User: The target is the flagellar assembly factor FliW: MTTITGVPALQPITRELTFVEQGLLGFEALLRYELTVYDPETPFYWLRSLEDEQVAFVVMEPIWLLEDYDFELSEDDARLMAVTAPQDVFVLLLCTVPEEPLDMTANLLGPLVFNRHNNLGRQLILDRQRYPLRYPLFQPQDPETESPTSAAVSEPGAAS

The starting minibinder is: NDGSKIKSTTLSLEEATKDKRVYIATIEDEDGNIVIIRIEVIKDENGDIEVYIDYEVKGELNSSLYRMKYFVISTVVYLAKKILNQ

A model of the two together, with the target as the first chain:
Amino acid sequence: MTTITGVPALQPITRELTFVEQGLLGFEALLRYELTVYDPETPFYWLRSLEDEQVAFVVMEPIWLLEDYDFELSEDDARLMAVTAPQDVFVLLLCTVPEEPLDMTANLLGPLVFNRHNNLGRQLILDRQRYPLRYPLFQPQDPETESPTSAAVSEPGAAS
Amino acid sequence: NDGSKIKSTTLSLEEATKDKRVYIATIEDEDGNIVIIRIEVIKDENGDIEVYIDYEVKGELNSSLYRMKYFVISTVVYLAKKILNQ
Repeated sequence: MTTITGVPALQPITRELTFVEQGLLGFEALLRYELTVYDPETPFYWLRSLEDEQVAFVVMEPIWLLEDYDFELSEDDARLMAVTAPQDVFVLLLCTVPEEPLDMTANLLGPLVFNRHNNLGRQLILDRQRYPLRYPLFQPQDPETESPTSAAVSEPGAAS
Repeated sequence: NDGSKIKSTTLSLEEATKDKRVYIATIEDEDGNIVIIRIEVIKDENGDIEVYIDYEVKGELNSSLYRMKYFVISTVVYLAKKILNQ
């Protein structure tokens, strides 16, 4: 069991990434992808299937969302990916890109973990009690849940 | 890291029409420094996109807040442009 912590930031380069054994959940037969910069002014990448032109995902690194995104890499997954040290990996999170930025989420439950030296990777399933499937990129506006001490008080007649 | 951890990043949609998106973002760190950002993205009559950014800092704009300000602006502007263009 290899603990993954403090993963170095990915350098923004184009890569061919390969999933070992099976691809993403729901797309298990698709193994080969191209990772490209989505827009150089944003932290996003395209993860595009090289085997089905209609399949592409938006992904991002977890460092933009959490300072500490820690998980265990099993010995079997480490062997399949030829990972020998934690610093050998980089992590991508699948994003759900809705029409409205307020509703954008990232999948913290199912990270994509790759060996940075050979570009082999797996999608992991982490602990659902610790990491949500739909983590908001932005917290929603508070609905004024805190009752301000002056909420019911205005001084309309003080300056008459 | 020369600043404290980010405590919260909030985003609200203040105005939304077919030609205009206005967002307010608030980034607060654990030391109480705050960045408030107004992001206005407008599609004019010629179909050209204009972007107006204004921000206010309460306290200090440390490296953590600056990085989050960049992340928020770049992400929201990109998505707002996508909405306004189709």

Every effect described rests on a computed assessment of a predicted structure, not on measurement. In the first trial, what does the binder mutation D54E do?

Advisor: Predicted affinity is about the same, so the starting design stays. Neither Asp nor Glu at this strand 4 position makes steady contact with the target.

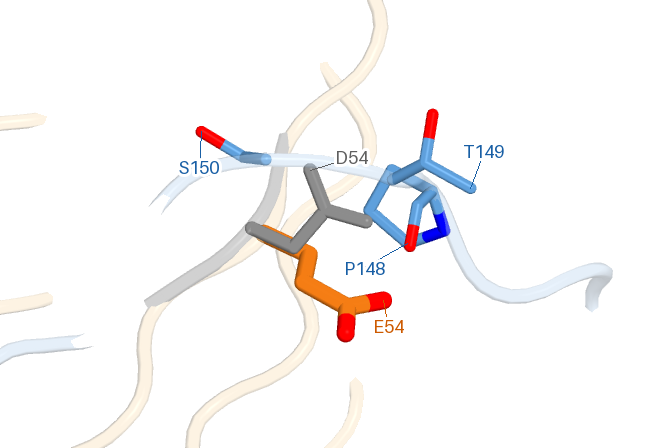
D54E, with the old side chain gray, the new one orange, and target Pro148, Thr149 and Ser150 blue. Dashes in these pictures mark polar contacts in a single prediction; the text goes by what most predictions agree on, which may be fewer bonds.

User: What about N1I/S12T/K82R?

Advisor: Little change is expected, and these are not kept. Loop position 1 remains free of steady contacts. Before and after, position 12 on strand 1 only grazes target Leu102 and Gln141, as helix position 82 does target Val97.

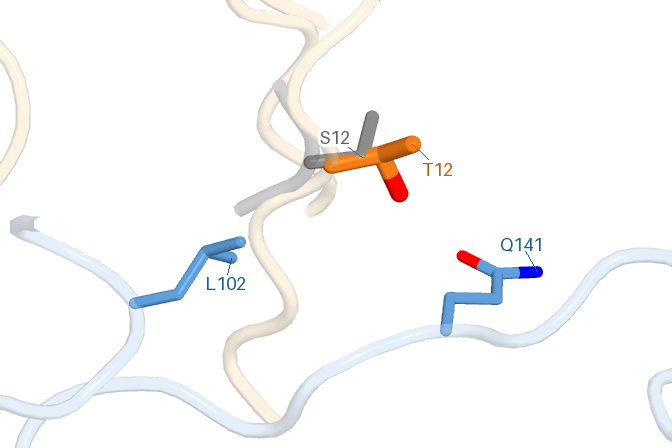
S12T with target Leu102 and Gln141.

User: And T10M?

Advisor: It is expected to help, and becomes the current lead. On strand 1, Thr10 rests against target Gln139, while Met10 also reaches Gln141. The backbones of binder Leu11 and Ile24 gain hydrogen bonds to target Gln141, which may outweigh the bond lost between binder Tyr23 and target Glu100.

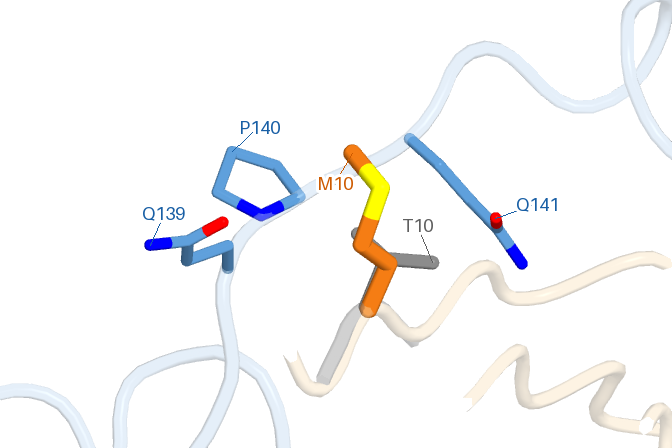
T10M with target Gln139, Pro140 and Gln141.

User: What does adding D54E/M68R do?

Advisor: Predicted affinity increases greatly, and both join the current lead. In the helix, Met68 only brushes target Trp64. Arg68 hydrogen-bonds to the backbone of target Trp64 and Leu65, lies against Leu65 and forms a salt bridge with Glu67. Its long, positive side chain suits that acidic site and probably explains the gain, since D54E alone is neutral and still makes no steady contact.

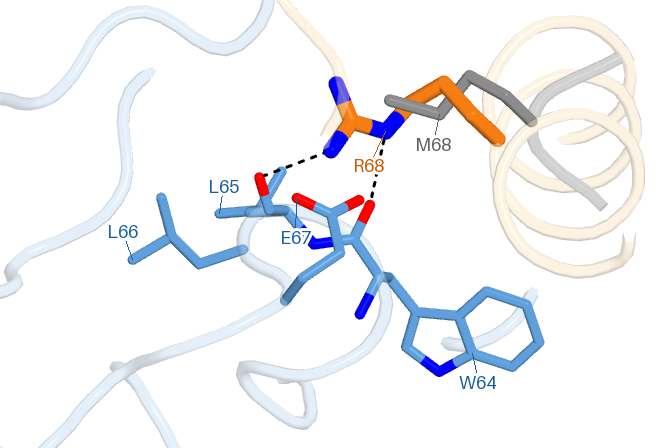
M68R with target Trp64, Leu65, Leu66 and Glu67.

User: How does R21K fare?

Advisor: Predicted affinity decreases sharply, so Arg21 stays on strand 2. Either residue forms a salt bridge with target Glu100. Binder Met10 loses its packing against target Gln139, but the contacts do not readily explain so large a drop.

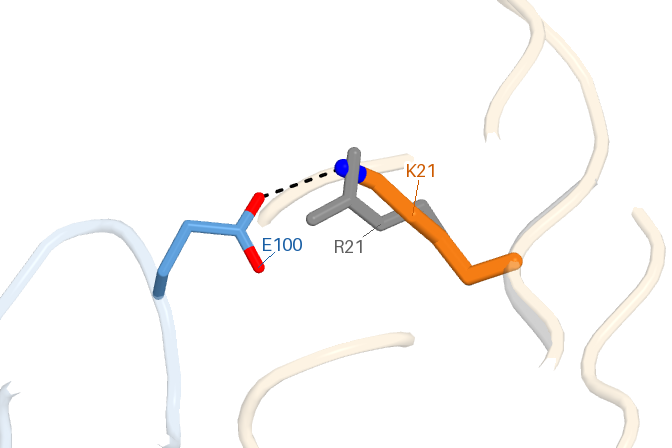
R21K with target Glu100.

User: What about the reversal M10T?

Advisor: It is expected to hurt greatly, and Met10 stays. Thr10 still touches target Gln139 and Gln141, but binder Ile24 loses its backbone hydrogen bond to Gln141, and binder Glu14 leaves target Pro143. Methionine may hold this target loop where its neighbors can engage it.

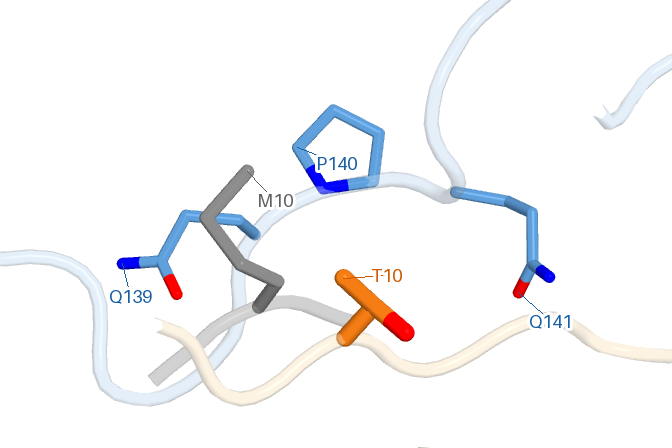
M10T with target Gln139, Pro140 and Gln141.

User: And E14D/R21K/R67S?

Advisor: Predicted affinity decreases, so the set is dropped. On strand 1, Asp14 keeps the contacts of Glu14 with target Pro143 and Glu144, and binder Lys21 keeps the salt bridge. In the helix, short Ser67 gives up most of the packing of Arg67 against target Ile63 and Trp64. That loss may not be the cause, since R21K is unfavorable by itself.

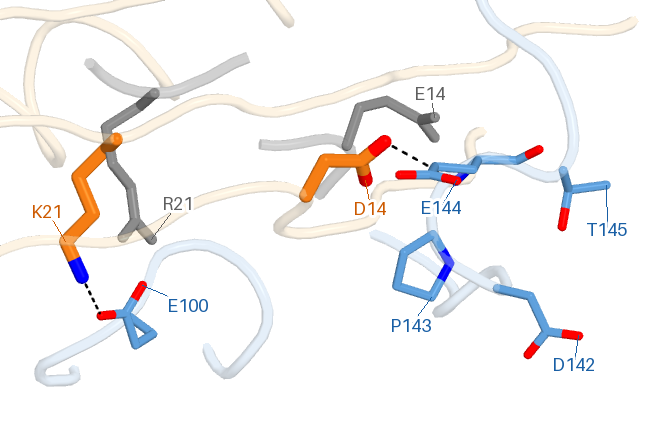
E14D and R21K with target Glu100 and Asp142 through Thr145.

User: What happens with M10V/R67Q/T75I?

Advisor: A large decrease in affinity is predicted, and the current lead stands. Helix residue Ile75 adds target Pro43 to its contacts with Phe44 and Phe138, but binder Gln67 has no steady partner. Although binder Val10 still touches both target glutamines, the binder shifts, and its Leu11 and Ile24 lose their backbone bonds to target Gln141. No single mutation can be blamed.

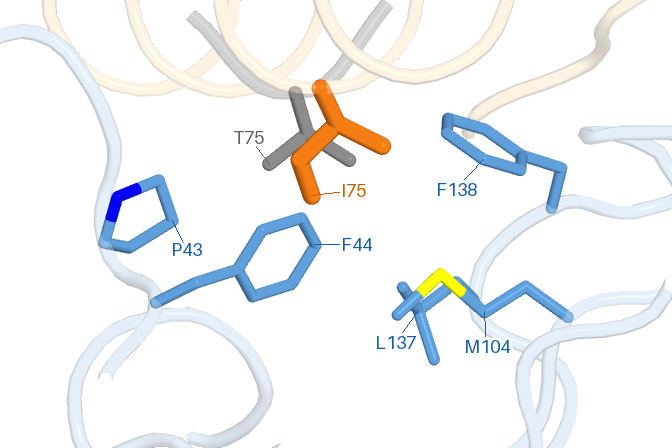
T75I with target Pro43, Phe44, Met104, Leu137 and Phe138.

User: And Y78F?

Advisor: Predicted affinity holds roughly steady, and Tyr78 is retained in the helix. Phenylalanine loses the hydrogen bond to target Tyr38 and the contact with Asp39, but still lies against Tyr38 and Thr42. The hydroxyl therefore seems dispensable.

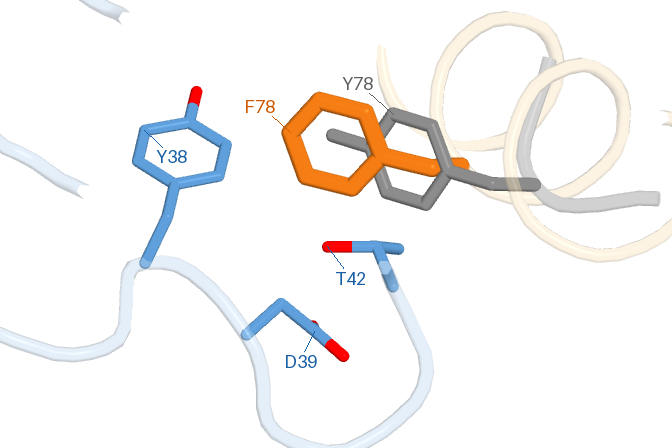
Y78F with target Tyr38, Asp39 and Thr42.

User: How about T9L/E14Y?

Advisor: This strand 1 pair is expected to hurt considerably and is discarded. Leu9, like Thr9, touches target Phe138 and pairs with the backbone of Gln139. Binder Tyr14 trades target Pro143 and a hydrogen bond to the Glu144 backbone for Pro148. That trade may be costly, though the trial does not isolate it.

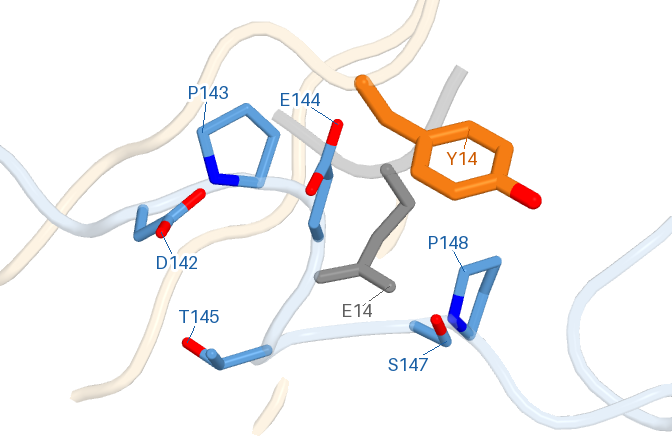
E14Y with target Pro143, Glu144, Pro148 and nearby residues.

User: What does K81R do?

Advisor: Predicted affinity decreases, so Lys81 stays. From the helix, lysine forms a salt bridge with target Glu41, whereas arginine finds no lasting contact. The same charge on a differently shaped side chain apparently does not suffice.

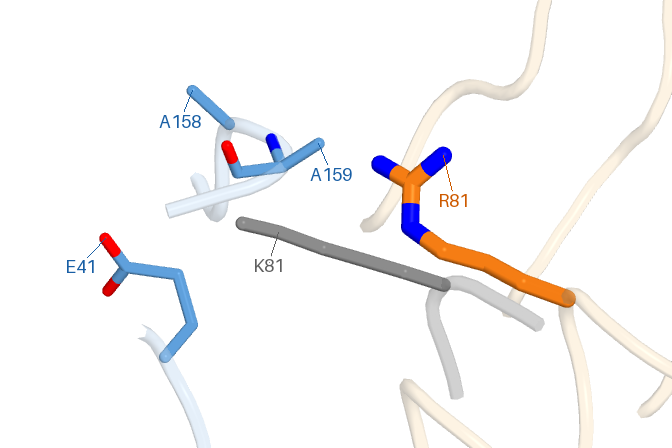
K81R with target Glu41, Ala158 and Ala159.

User: And R67A/F71L?

Advisor: These are expected to hurt, and neither is kept. Helix residue Phe71 nestles among target Pro43, Phe44, Met60, Trp64, Leu65 and Leu137, of which leucine reaches only Pro43 and Trp64. Binder Ala67 loses target Ile63 and only skims Trp64. The smaller side chains probably leave this hydrophobic patch underfilled.

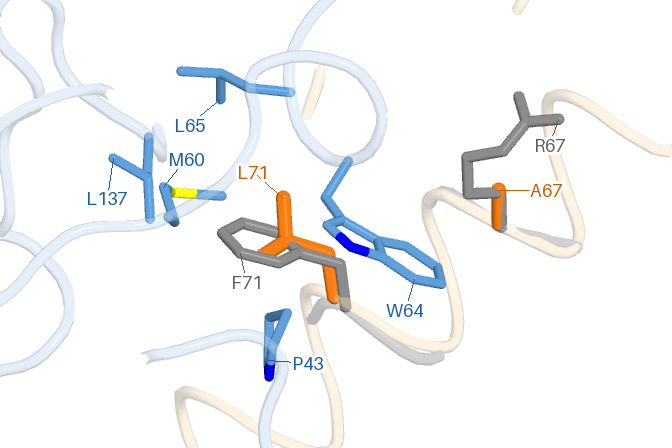
F71L and R67A with target Pro43, Met60, Trp64, Leu65 and Leu137.

User: What about K20R/S64L/L79F?

Advisor: Predicted affinity increases, and all three enter the current lead. In the helix, Leu79 touches only target Pro101, while the larger Phe79 also reaches Tyr38, Val97 and Met104. Binder Leu64 settles against target Glu67, which serine hardly reaches, and position 20 on strand 2 has no steady contact either way. Fuller packing plausibly explains the gain, but the credit cannot be divided.

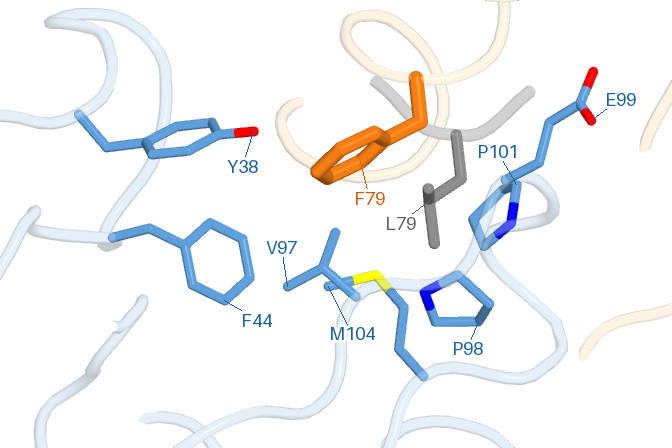
L79F with target Tyr38, Val97, Pro101, Met104 and nearby residues.

User: How does L11F fare?

Advisor: It is expected to hurt greatly, so Leu11 stays on strand 1. Phenylalanine keeps the contacts with target Leu102, Phe138 and Gln139, and adds a backbone bond to Gln141. However, binder Thr9 loses target Phe138, and binder Ile6 loses its packing and hydrogen bond with target Glu67. The bulkier ring may displace the preceding segment.

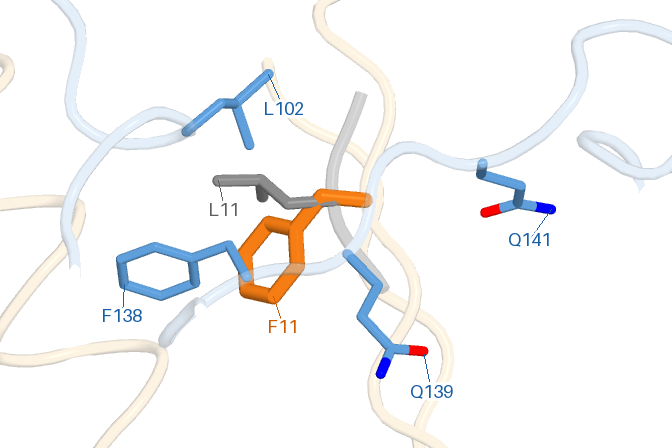
L11F with target Leu102, Phe138, Gln139 and Gln141.

User: And E14L/Y52H/Y70L?

Advisor: Predicted affinity decreases steeply, and the set is rejected. Helix residue Tyr70 lies against target Val7 and Trp64 and hydrogen-bonds to the Glu41 backbone. Binder Glu14 touches target Pro143, and Tyr52 on strand 4 grazes target Thr2. None of the replacements holds a steady contact, so several losses may contribute.

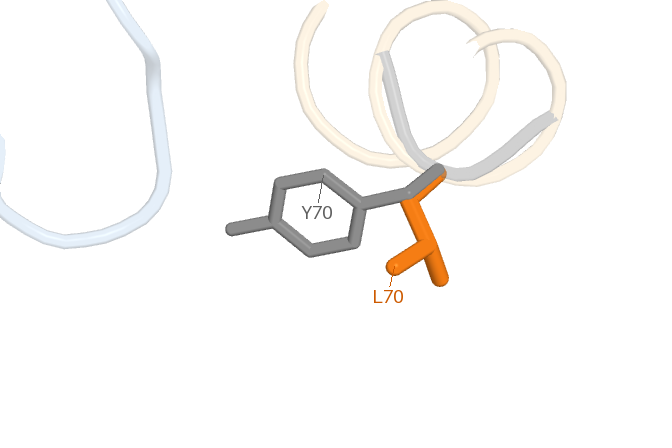
Y70L, with no target residue near enough to draw.

User: Which design is best overall, and what does this target want?

Advisor: The best carries T10M/K20R/D54E/S64L/M68R/L79F and is predicted to bind far better than the start: NDGSKIKSTMLSLEEATKDRRVYIATIEDEDGNIVIIRIEVIKDENGDIEVYIEYEVKGELNSLLYRRKYFVISTVVYFAKKILNQ

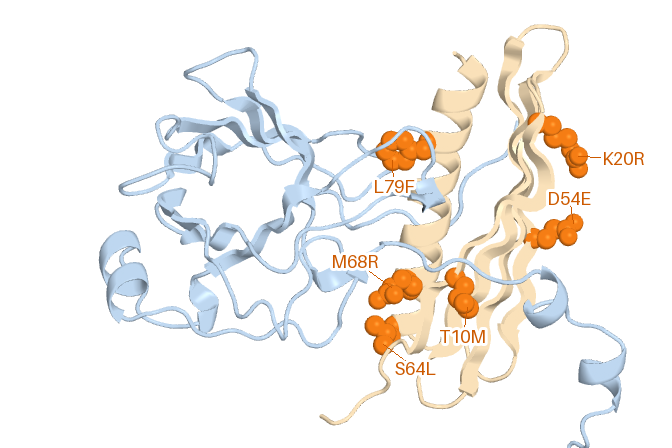
The final complex, with the target pale blue, the binder pale orange and the mutated side chains as orange spheres.

On the binder's helix, the predictions favor Arg68, whose charge and hydrogen-bond donors suit target Glu67 and the adjacent backbone, and Lys81 opposite target Glu41. Combined mutations suggest large aromatics at 70, 71 and 79 and a long side chain at 67 to cover the target's hydrophobic patches. Position 78 accepts either Tyr or Phe.

On the strands, they favor Met10 and Leu11, with backbone pairing to the target loop around Gln139, Arg21 facing target Glu100, and possibly an acidic residue at 14. They argue against Thr at 10, a bulky ring at 11, shrinking the helix's packing residues, and treating Lys and Arg as interchangeable at 21 or 81.